Client: The target is a nucleotidyltransferase family protein from Lactobacillales, possibly just one domain. The site mixes greasy side chains with charged ones and stretches of loop. How does a minibinder cover the former while satisfying the polar groups beside them?

Target sequence: MKIAEQDILNQFTADKDLMTILTMIRSLQLKDSWLAAGSVRNFIWNYLSNQLGFDKETDVDVIFFDPAISYEETLKIETKLKENYPNYNWELKNQVYMHIHNPNTEPYRDSRDAMSKYPERCTAIGLRLLDNDQLELFAPLMV

Starting binder, 71 residues: NKLSKKEKEELEKELKERKKLFLAFFIKPDPEEYTEETVEKYFNALKDMNKEEGFDLSDEELRKVIKEAFQ

The two are predicted to dock like this:
């Protein structure tokens, strides 16, 4: 048996915290930006366990991909986000810089490429709120 | 009302089914690509995820998850 994707999308839209977070992320207008990793993974498990989907104690990992935004600028945006919305444990990361730890590795092409290469497979998942108010779920294959 | 042995066994079975559903969520198979190569790729990925999550699914149960995801 498997979960119908539409059922989980309906649960995302029904969660107040998750939709607030996704709306805040969209309002930043960062290129190729997603809610990723632990918050999305934990929501799915909690939903299957008949528990509250969003867990405020979990880091809110926000990713984006923009070569025009420096590491220092990213930190300033993150600081402002934390100051304006202190109820969430924001983490903001420009995926352009994540390959730097491995100089023989090709730069990522976009946020989907970066997520597909996350070392823990269950964290390779992303969610975003589009301009038309629809949700987009990206869960790359383990391949 | 206290839980009998049978009620405890049913709850454990339900938890195991939830673990299977959770792992199946991360598989997006092409329905027409049920091949030995594809199955082994998913099997290796599910073994990693089973360990990462601390789940207790057997290799046989993981292969069943893959089979059912293609149906």
């Amino acid at each position: 048996m498997k979960i119908a994707e539409q059922d989980i999308l309906n649960q995302f839209t029904a969660d107040k915290d998750l939709m607030t977070i996704l709306t805040m992320i969209r309002s930043l207008q960062l290129k190729d930006s997603w809610l990723a990793a632990g918050s999305v993974r934990n929501f799915i498990w909690n939903y299957l366990s008949n528990q509250l989907g969003f867990d405020k104690e979990t880091d809110v990992d926000v990713i984006f991909f923009d070569p025009a935004i420096s590491y220092e600028e990213t930190l300033k945006i993150e600081t402002k986000l934390k100051e304006n919305y202190p109820n969430y444990n924001w983490e903001l990361k420009n995926q352009v810089y994540m390959h730097i730890h491995n100089p023989n590795t090709e730069p990522y092409r976009d946020s989907r490429d970066a997520m597909s290469k996350y070392p823990e497979r269950c964290t390779a998942i992303g969610l975003r709120l589009l301009d038309n108010d629809q949700l987009e779920l990206f869960a790359p294959l383990m391949v | 009302n206290k839980l009998s042995k049978k009620e405890k066994e049913e709850l454990e079975k339900e938890l195991k089914e939830r673990k299977k559903l959770f792992l199946a969520f991360f598989i997006k198979p092409d329905p027409e690509e049920y091949t030995e190569e594809t199955v082994e790729k998913y099997f290796n990925a599910l073994k990693d995820m089973n360990k990462e999550e601390g789940f207790d699914l057997s290799d046989e149960e993981l292969r069943k998850v893959i089979k059912e995801a293609f149906q």

Consultant: Every structure and outcome here is computed, not measured. Initially, the binder's first helix lies against the target's Ile44, Trp45 and Leu48, and its second meets Arg121 and Cys122. Each variant is compared with the reference, the best design so far.

Client: I need a binder at least as good as the reference. Does K19L+A45K+E68K clear that bar?

Consultant: No, it is predicted to fall far short, with no reliable placement. In the reference, binder Lys19 touches target Trp45, Ala45 touches Arg121, and Glu68, in the third helix, grazes Met1. A lysine beside Arg121 may be repelled, though all three edits are suspects.

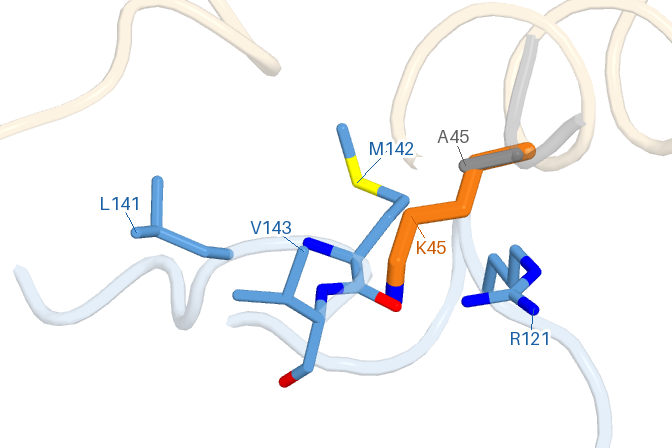
A45K laid onto the earlier pose near target Arg121 and Leu141, with the old side chain gray, the new orange and target residues blue. Here and below, any dashes link polar atoms that lie close in one sampled model; some don't hold up in repeat predictions, and the text doesn't count them.

Client: Can I order F26E+A45T without worrying about losing binding?

Consultant: No, predicted binding drops sharply, and the pose becomes uncertain. Binder Phe26, late in the first helix, brushes target Cys122, Ile125 and Met142, nonpolar surroundings that probably suit glutamate poorly. Threonine at 45 is also a weaker helix former than alanine.

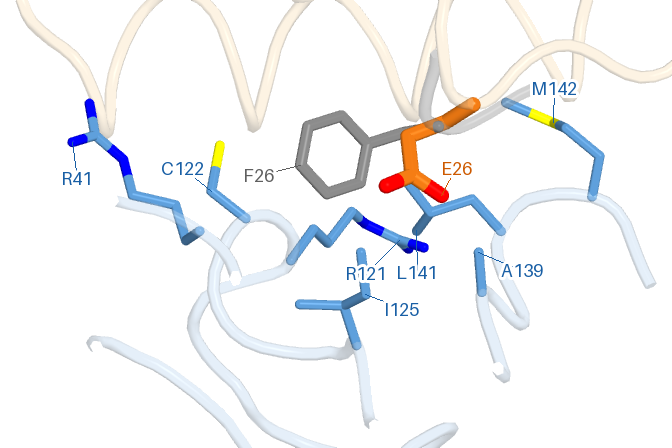
F26E with target Cys122, Ile125 and Met142.

Client: Does R18L+F26M+A45I favour binding or disfavour it?

Consultant: The prediction disfavours it. Binder Leu18, in the first helix, adds target Leu48 to arginine's partners, Trp45 and Ser49. Met26 rests on Cys122 and Ile125, and Ile45 reaches Leu141 as well as Arg121. However, binder Leu15 and Lys19 leave target Trp45, which may outweigh those gains.

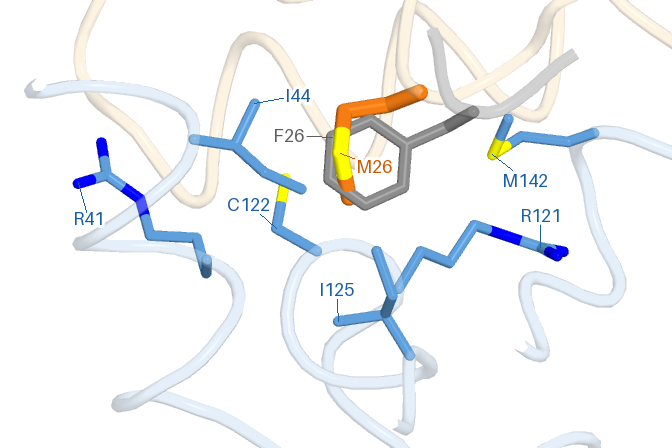
F26M with target Cys122, Ile125 and Met142.

Client: Explain what L21I+L46Y does to binding.

Consultant: It severely impairs predicted binding, leaving no dependable pose. Binder Leu21 sits against target Met1, Lys2 and Leu48, and isoleucine, branching nearer the backbone, may fit badly. Leu46, in the second helix, has no lasting target contact, so tyrosine there might disturb the binder's own fold.

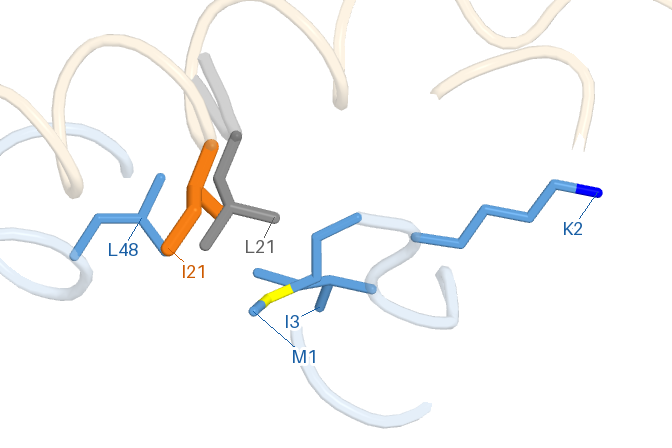
L21I with target Met1, Lys2, Ile3 and Leu48.

Client: Is F26M+A45M+E53K at least as good as the reference?

Consultant: No, it is predicted to fall short, and its docking is unclear. Binder Glu53, in the second helix, forms a salt bridge with target Arg41, so lysine would trade attraction for repulsion. The methionines, introduced near target Cys122 and Arg121, could also contribute.

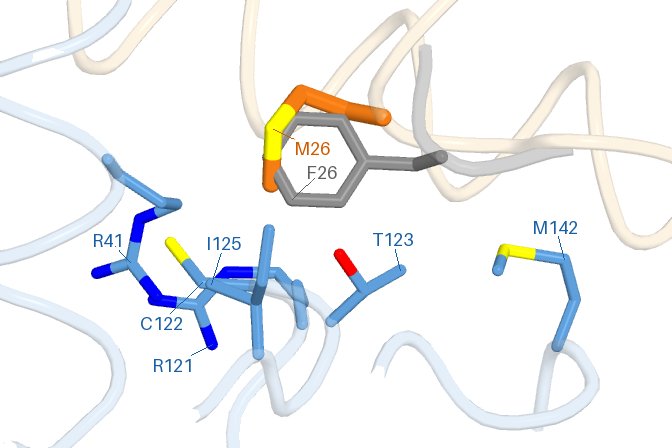
F26M with target Arg41, Cys122, Ile125 and Met142.

Client: Can I safely order E52Q+E68D?

Consultant: Yes, predicted binding improves, making this the reference. Binder Glu52, in the second helix, hydrogen-bonds to the backbone of target Arg121 and Cys122; Gln52 bonds to that of Pro119 and Arg121. An amide both donates and accepts hydrogen bonds, which may suit this stretch. Binder Phe22 gains Cys122, while Asp68 loses the faint touch on Met1. Neither edit is tested alone.

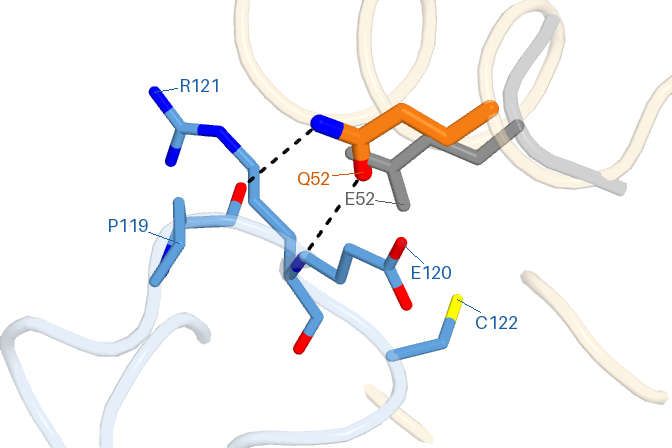
E52Q with target Pro119, Glu120, Arg121 and Cys122.

Client: Is F22L+F55Y favourable or unfavourable?

Consultant: Strongly unfavourable, by prediction, with no settled pose. Binder Phe22, in the first helix, nestles among target Arg41, Ile44, Trp45, Leu48 and Cys122, a space leucine probably underfills. Binder Phe55, in a loop, leans on Trp45, where an added hydroxyl may be unwelcome.

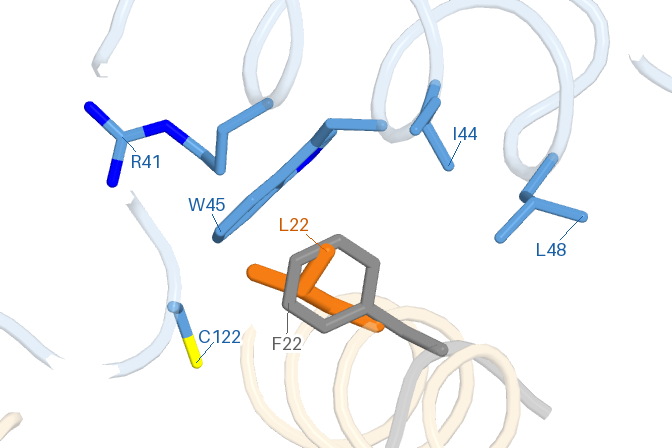
F22L with target Arg41, Ile44, Trp45 and Leu48.

Client: What does F22K+F26D+E53A do to binding?

Consultant: It greatly impairs predicted binding, and no trustworthy complex emerges. Charges replace the binder rings that meet target Trp45 and Cys122, and Ala53 cannot bridge to Arg41. Stripping water from charged groups to fit them into greasy surroundings is a likely cost.

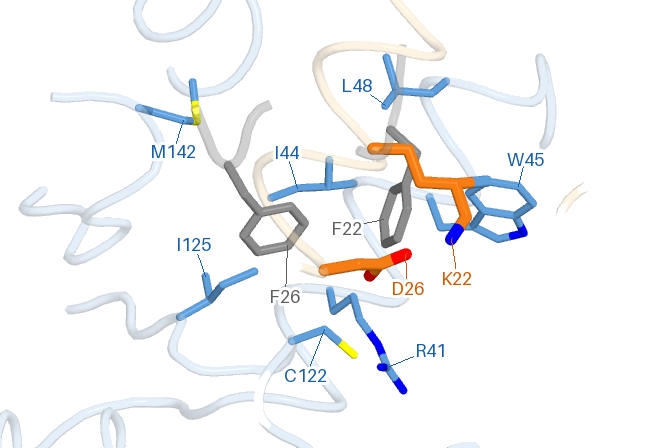
F22K and F26D with target Arg41, Trp45, Cys122 and Met142.

Client: Does L21Y+F26S+A45H clear the bar?

Consultant: No, it is predicted to miss widely, without a credible placement. Tyrosine may crowd binder Leu21's spot by target Met1 and Leu48. Serine offers little to replace Phe26 against Cys122 and Met142, and histidine adds bulk where Ala45 now meets Met142.

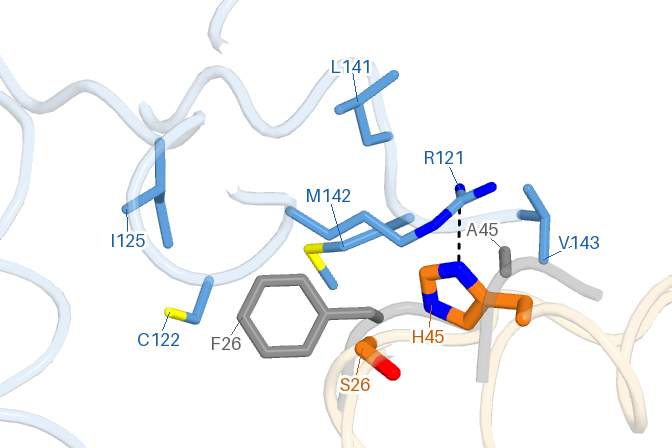
F26S and A45H with target Arg121, Cys122 and Met142.

Client: Can I order K19M+F22M+F26M without losing binding?

Consultant: No, expect a steep drop, with the pose unresolved. Binder Lys19 and Phe22 touch target Trp45, while Phe26 meets Cys122 and Met142. Methionine is greasy but flexible, so the shape of the rings may matter as much as their hydrophobicity.

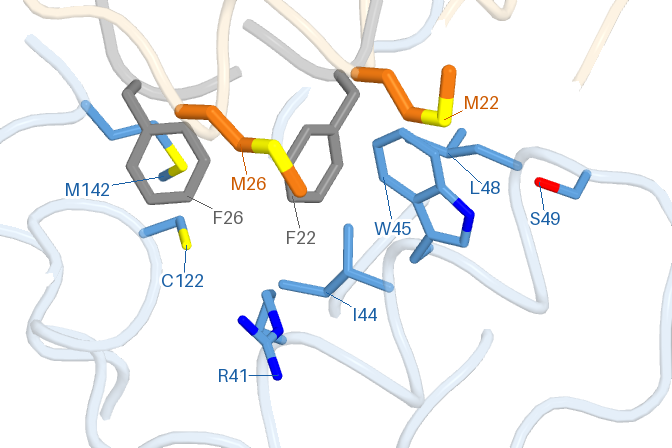
F22M and F26M with target Trp45, Leu48, Cys122 and Met142.

Client: Does K19Q+P29G+A45E favour binding or disfavour it?

Consultant: The prediction favours it, and it becomes the reference. Binder Glu45 trades alanine's contact with target Met142 for Leu141 and a salt bridge to Arg121, while binder Asp48 loses its own bridge there. Position 45 may be the better place for that acid, though the edits share the credit. Gln19 keeps the Trp45 contact, and loop position 29 stays clear of the target.

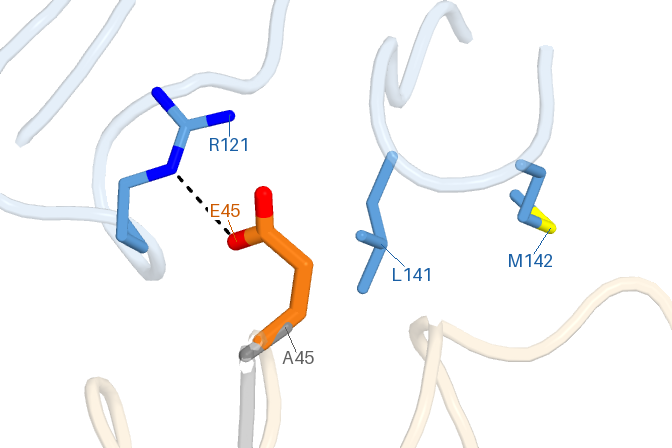
A45E with target Arg121, Leu141 and Met142.

Client: Explain the effect of K28L+D48E+M49L.

Consultant: It badly impairs predicted binding, leaving the placement in doubt. Binder Lys28, in the loop after the first helix, touches target Met142. In the second helix, Asp48 grazes Arg121 and Met49 lies across Arg121 and Cys122. Leucines may lack the reach of lysine and methionine, but the cause is not isolated.

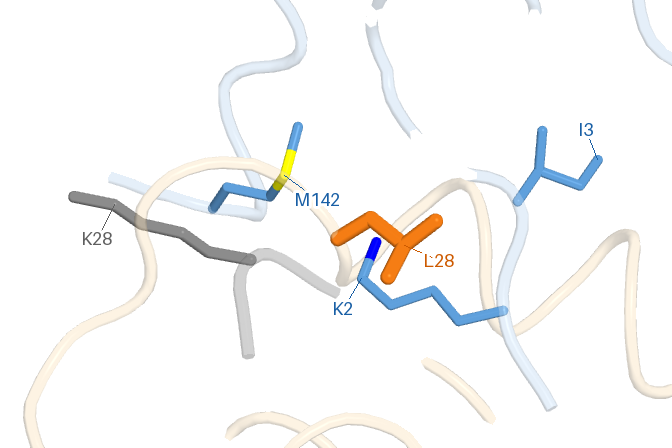
K28L laid onto the earlier pose, with target Lys2, Ile3 and Met142.

Client: Does I27D+Q52V at least match the reference?

Consultant: No, it is predicted to be far worse, with no convincing pose. Valine's side chain cannot make binder Gln52's hydrogen bonds to target Pro119 and Arg121. Binder Ile27, in the loop, bonds to Lys2 through its backbone, so aspartate might act indirectly by reshaping that loop.

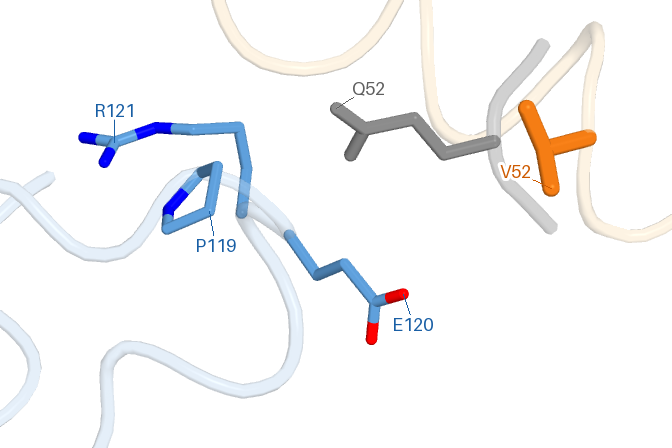
Q52V laid onto the earlier pose, with target Pro119, Glu120 and Arg121.

Client: Is K20Q+Y42F safe to order?

Consultant: Yes, binding is expected to improve, so both edits carry forward. Binder Phe42, in the second helix, keeps target Leu141 and adds Val143; shedding the hydroxyl may suit these nonpolar neighbours. Position 20 stays off the target. Binder Phe26 gains Ile125, Ile27 gains Leu141, and Lys28 bridges to Glu5, although binder Ala24 and Ile27 lose backbone bonds to Lys2.

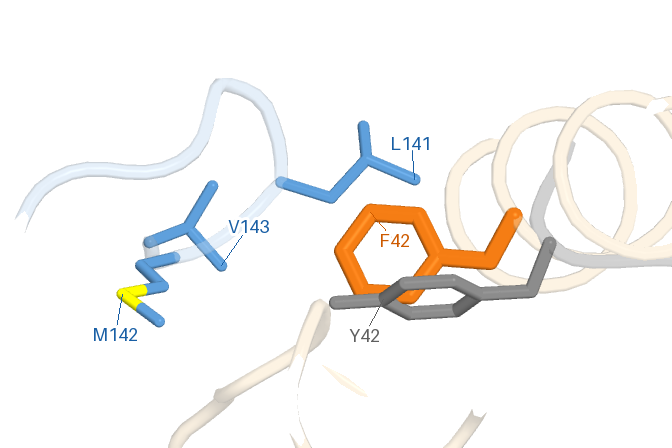
Y42F with target Leu141, Met142 and Val143.

Client: Which way does D48G+K64L+D68Y push binding?

Consultant: Down, according to the prediction. Binder Asp68 now hydrogen-bonds to the backbone of target Met1, whereas Tyr68 merely rests against that residue. Gly48 and Leu64 give up light touches on Arg121 and Met1, and binder Leu15 leaves Trp45. The lost bond, or glycine loosening the second helix, could be responsible.

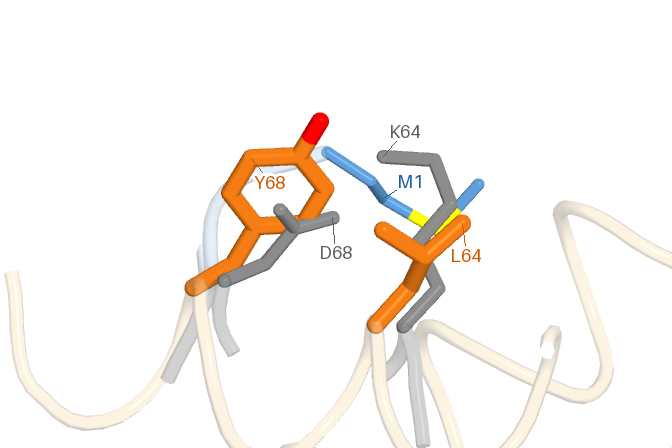
D68Y and K64L with target Met1.

Client: What does A24G+K41V+D48E do to binding?

Consultant: It enhances predicted binding and becomes the reference. Binder Glu48 sits more fully against target Arg121 than aspartate does, plausibly through its extra length. Position 24, in the first helix, goes from grazing Met1 to a backbone hydrogen bond with Lys2. Val41, like lysine, only skims Leu141. D48E also appears in the earlier variant with K28L+M49L, which suggests the trouble there lies with the leucines.

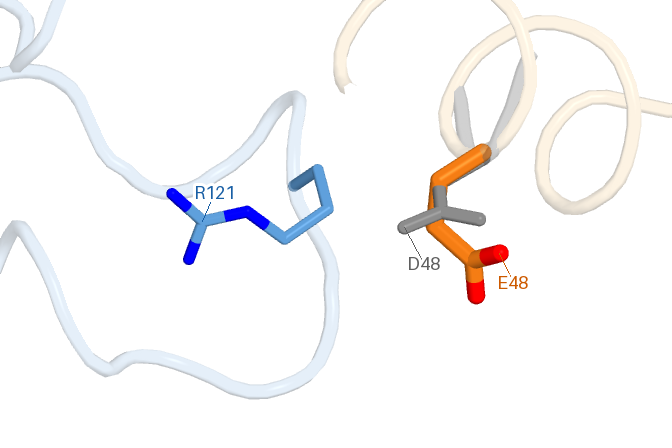
D48E with target Arg121.

Client: Does R18Q+F22Y+F25L meet the bar?

Consultant: No, it is predicted to fall well below, despite new hydrogen bonds from binder Gln18 to target Leu48's backbone and from Tyr22 to Arg41. Both keep their old neighbours. But binder Phe25, in the first helix, spans target Ile3, Ile8, Ile44, Ile125 and Leu137, and leucine reaches only the first two. The added bonds apparently cannot repay that lost burial.

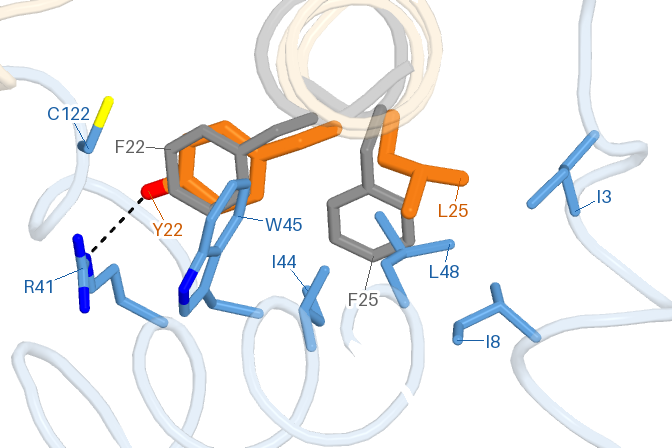
F22Y and F25L with target Ile3, Ile8, Arg41 and Ile44.

Client: Can I order F25M+V41H+Q52K without concern for binding?

Consultant: No, predicted binding falls heavily. Binder Met25 retains only target Ile8, again suggesting that the pocket needs a ring's bulk. Lys52 loses glutamine's backbone bonds to Pro119 and Arg121, and His41 drifts off Leu141. Binder Ile27 and Lys28 also lose their hold on Leu141.

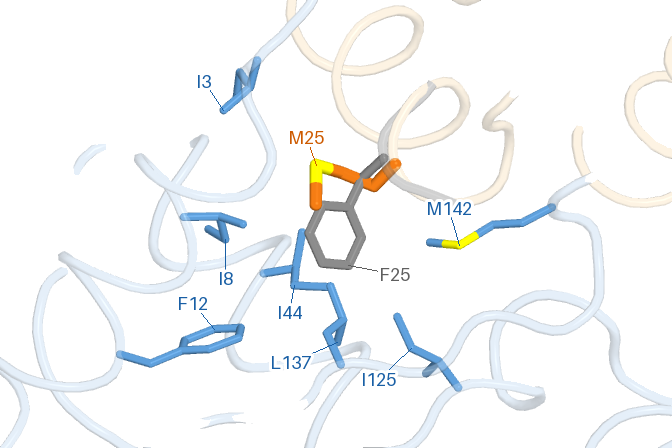
F25M with target Ile3, Ile8, Ile44, Ile125 and Leu137.

Client: Does K28Y+E45M+A69G favour binding or disfavour it?

Consultant: The prediction strongly disfavours it. Binder Lys28 bridges to target Glu5, touches Met142 and pairs backbones with Leu141 and Val143; Tyr28 meets only Lys2. Met45 keeps Leu141 but loses the Arg121 salt bridge, which binder Glu48 picks up, apparently without making up the losses. Position 69, in the third helix, brushes Lys2 either way.

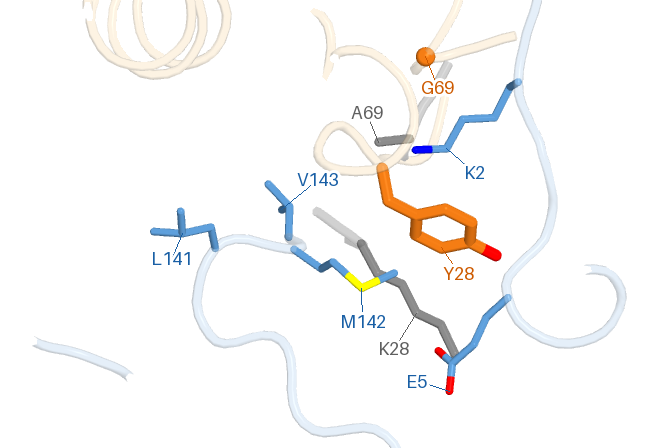
K28Y and A69G with target Lys2, Glu5, Leu141 and Val143.

Client: Which design comes out best?

Consultant: The one carrying K19Q+K20Q+A24G+P29G+K41V+Y42F+A45E+D48E+E52Q+E68D. It is predicted to bind far better than the start, with a confidently modelled interface.

Final binder: NKLSKKEKEELEKELKERQQLFLGFFIKGDPEEYTEETVEVFFNELKEMNKQEGFDLSDEELRKVIKDAFQ

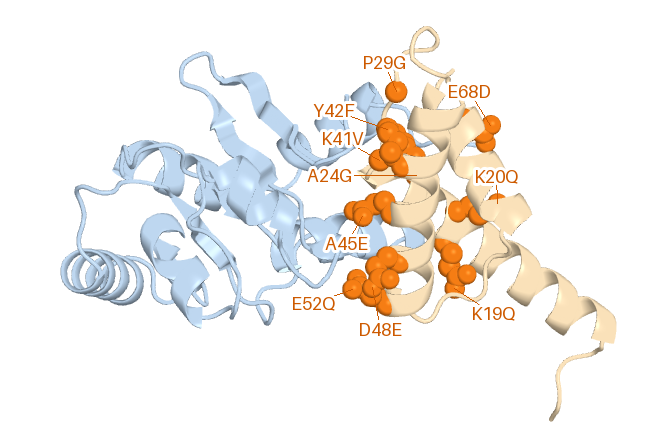
The whole final complex, with the target pale blue, the binder pale orange and side chains that differ from the start as orange spheres.

Client: So what does this target want from a binder?

Consultant: The predictions favour phenylalanines at binder positions 22, 25 and 26, covering the greasy surface around target Ile8, Ile44, Trp45 and Ile125. Leu21 and Met49 flank them, and Phe42 meets target Leu141.

Around that core, they favour matched polar groups: binder Glu45 and Glu48 beside target Arg121, Glu53 opposite Arg41, Lys28 opposite Glu5, and Gln52 bonding to the backbone of Pro119 and Arg121. Binder positions 24 to 28 should stay able to make backbone bonds with the target chain's ends.

They argue against smaller, flexible or charged replacements for the core rings, positive charges facing the target's arginines, and trading polar anchors for grease. Since every variant combines edits, these preferences remain inferences, firmest where several variants agree.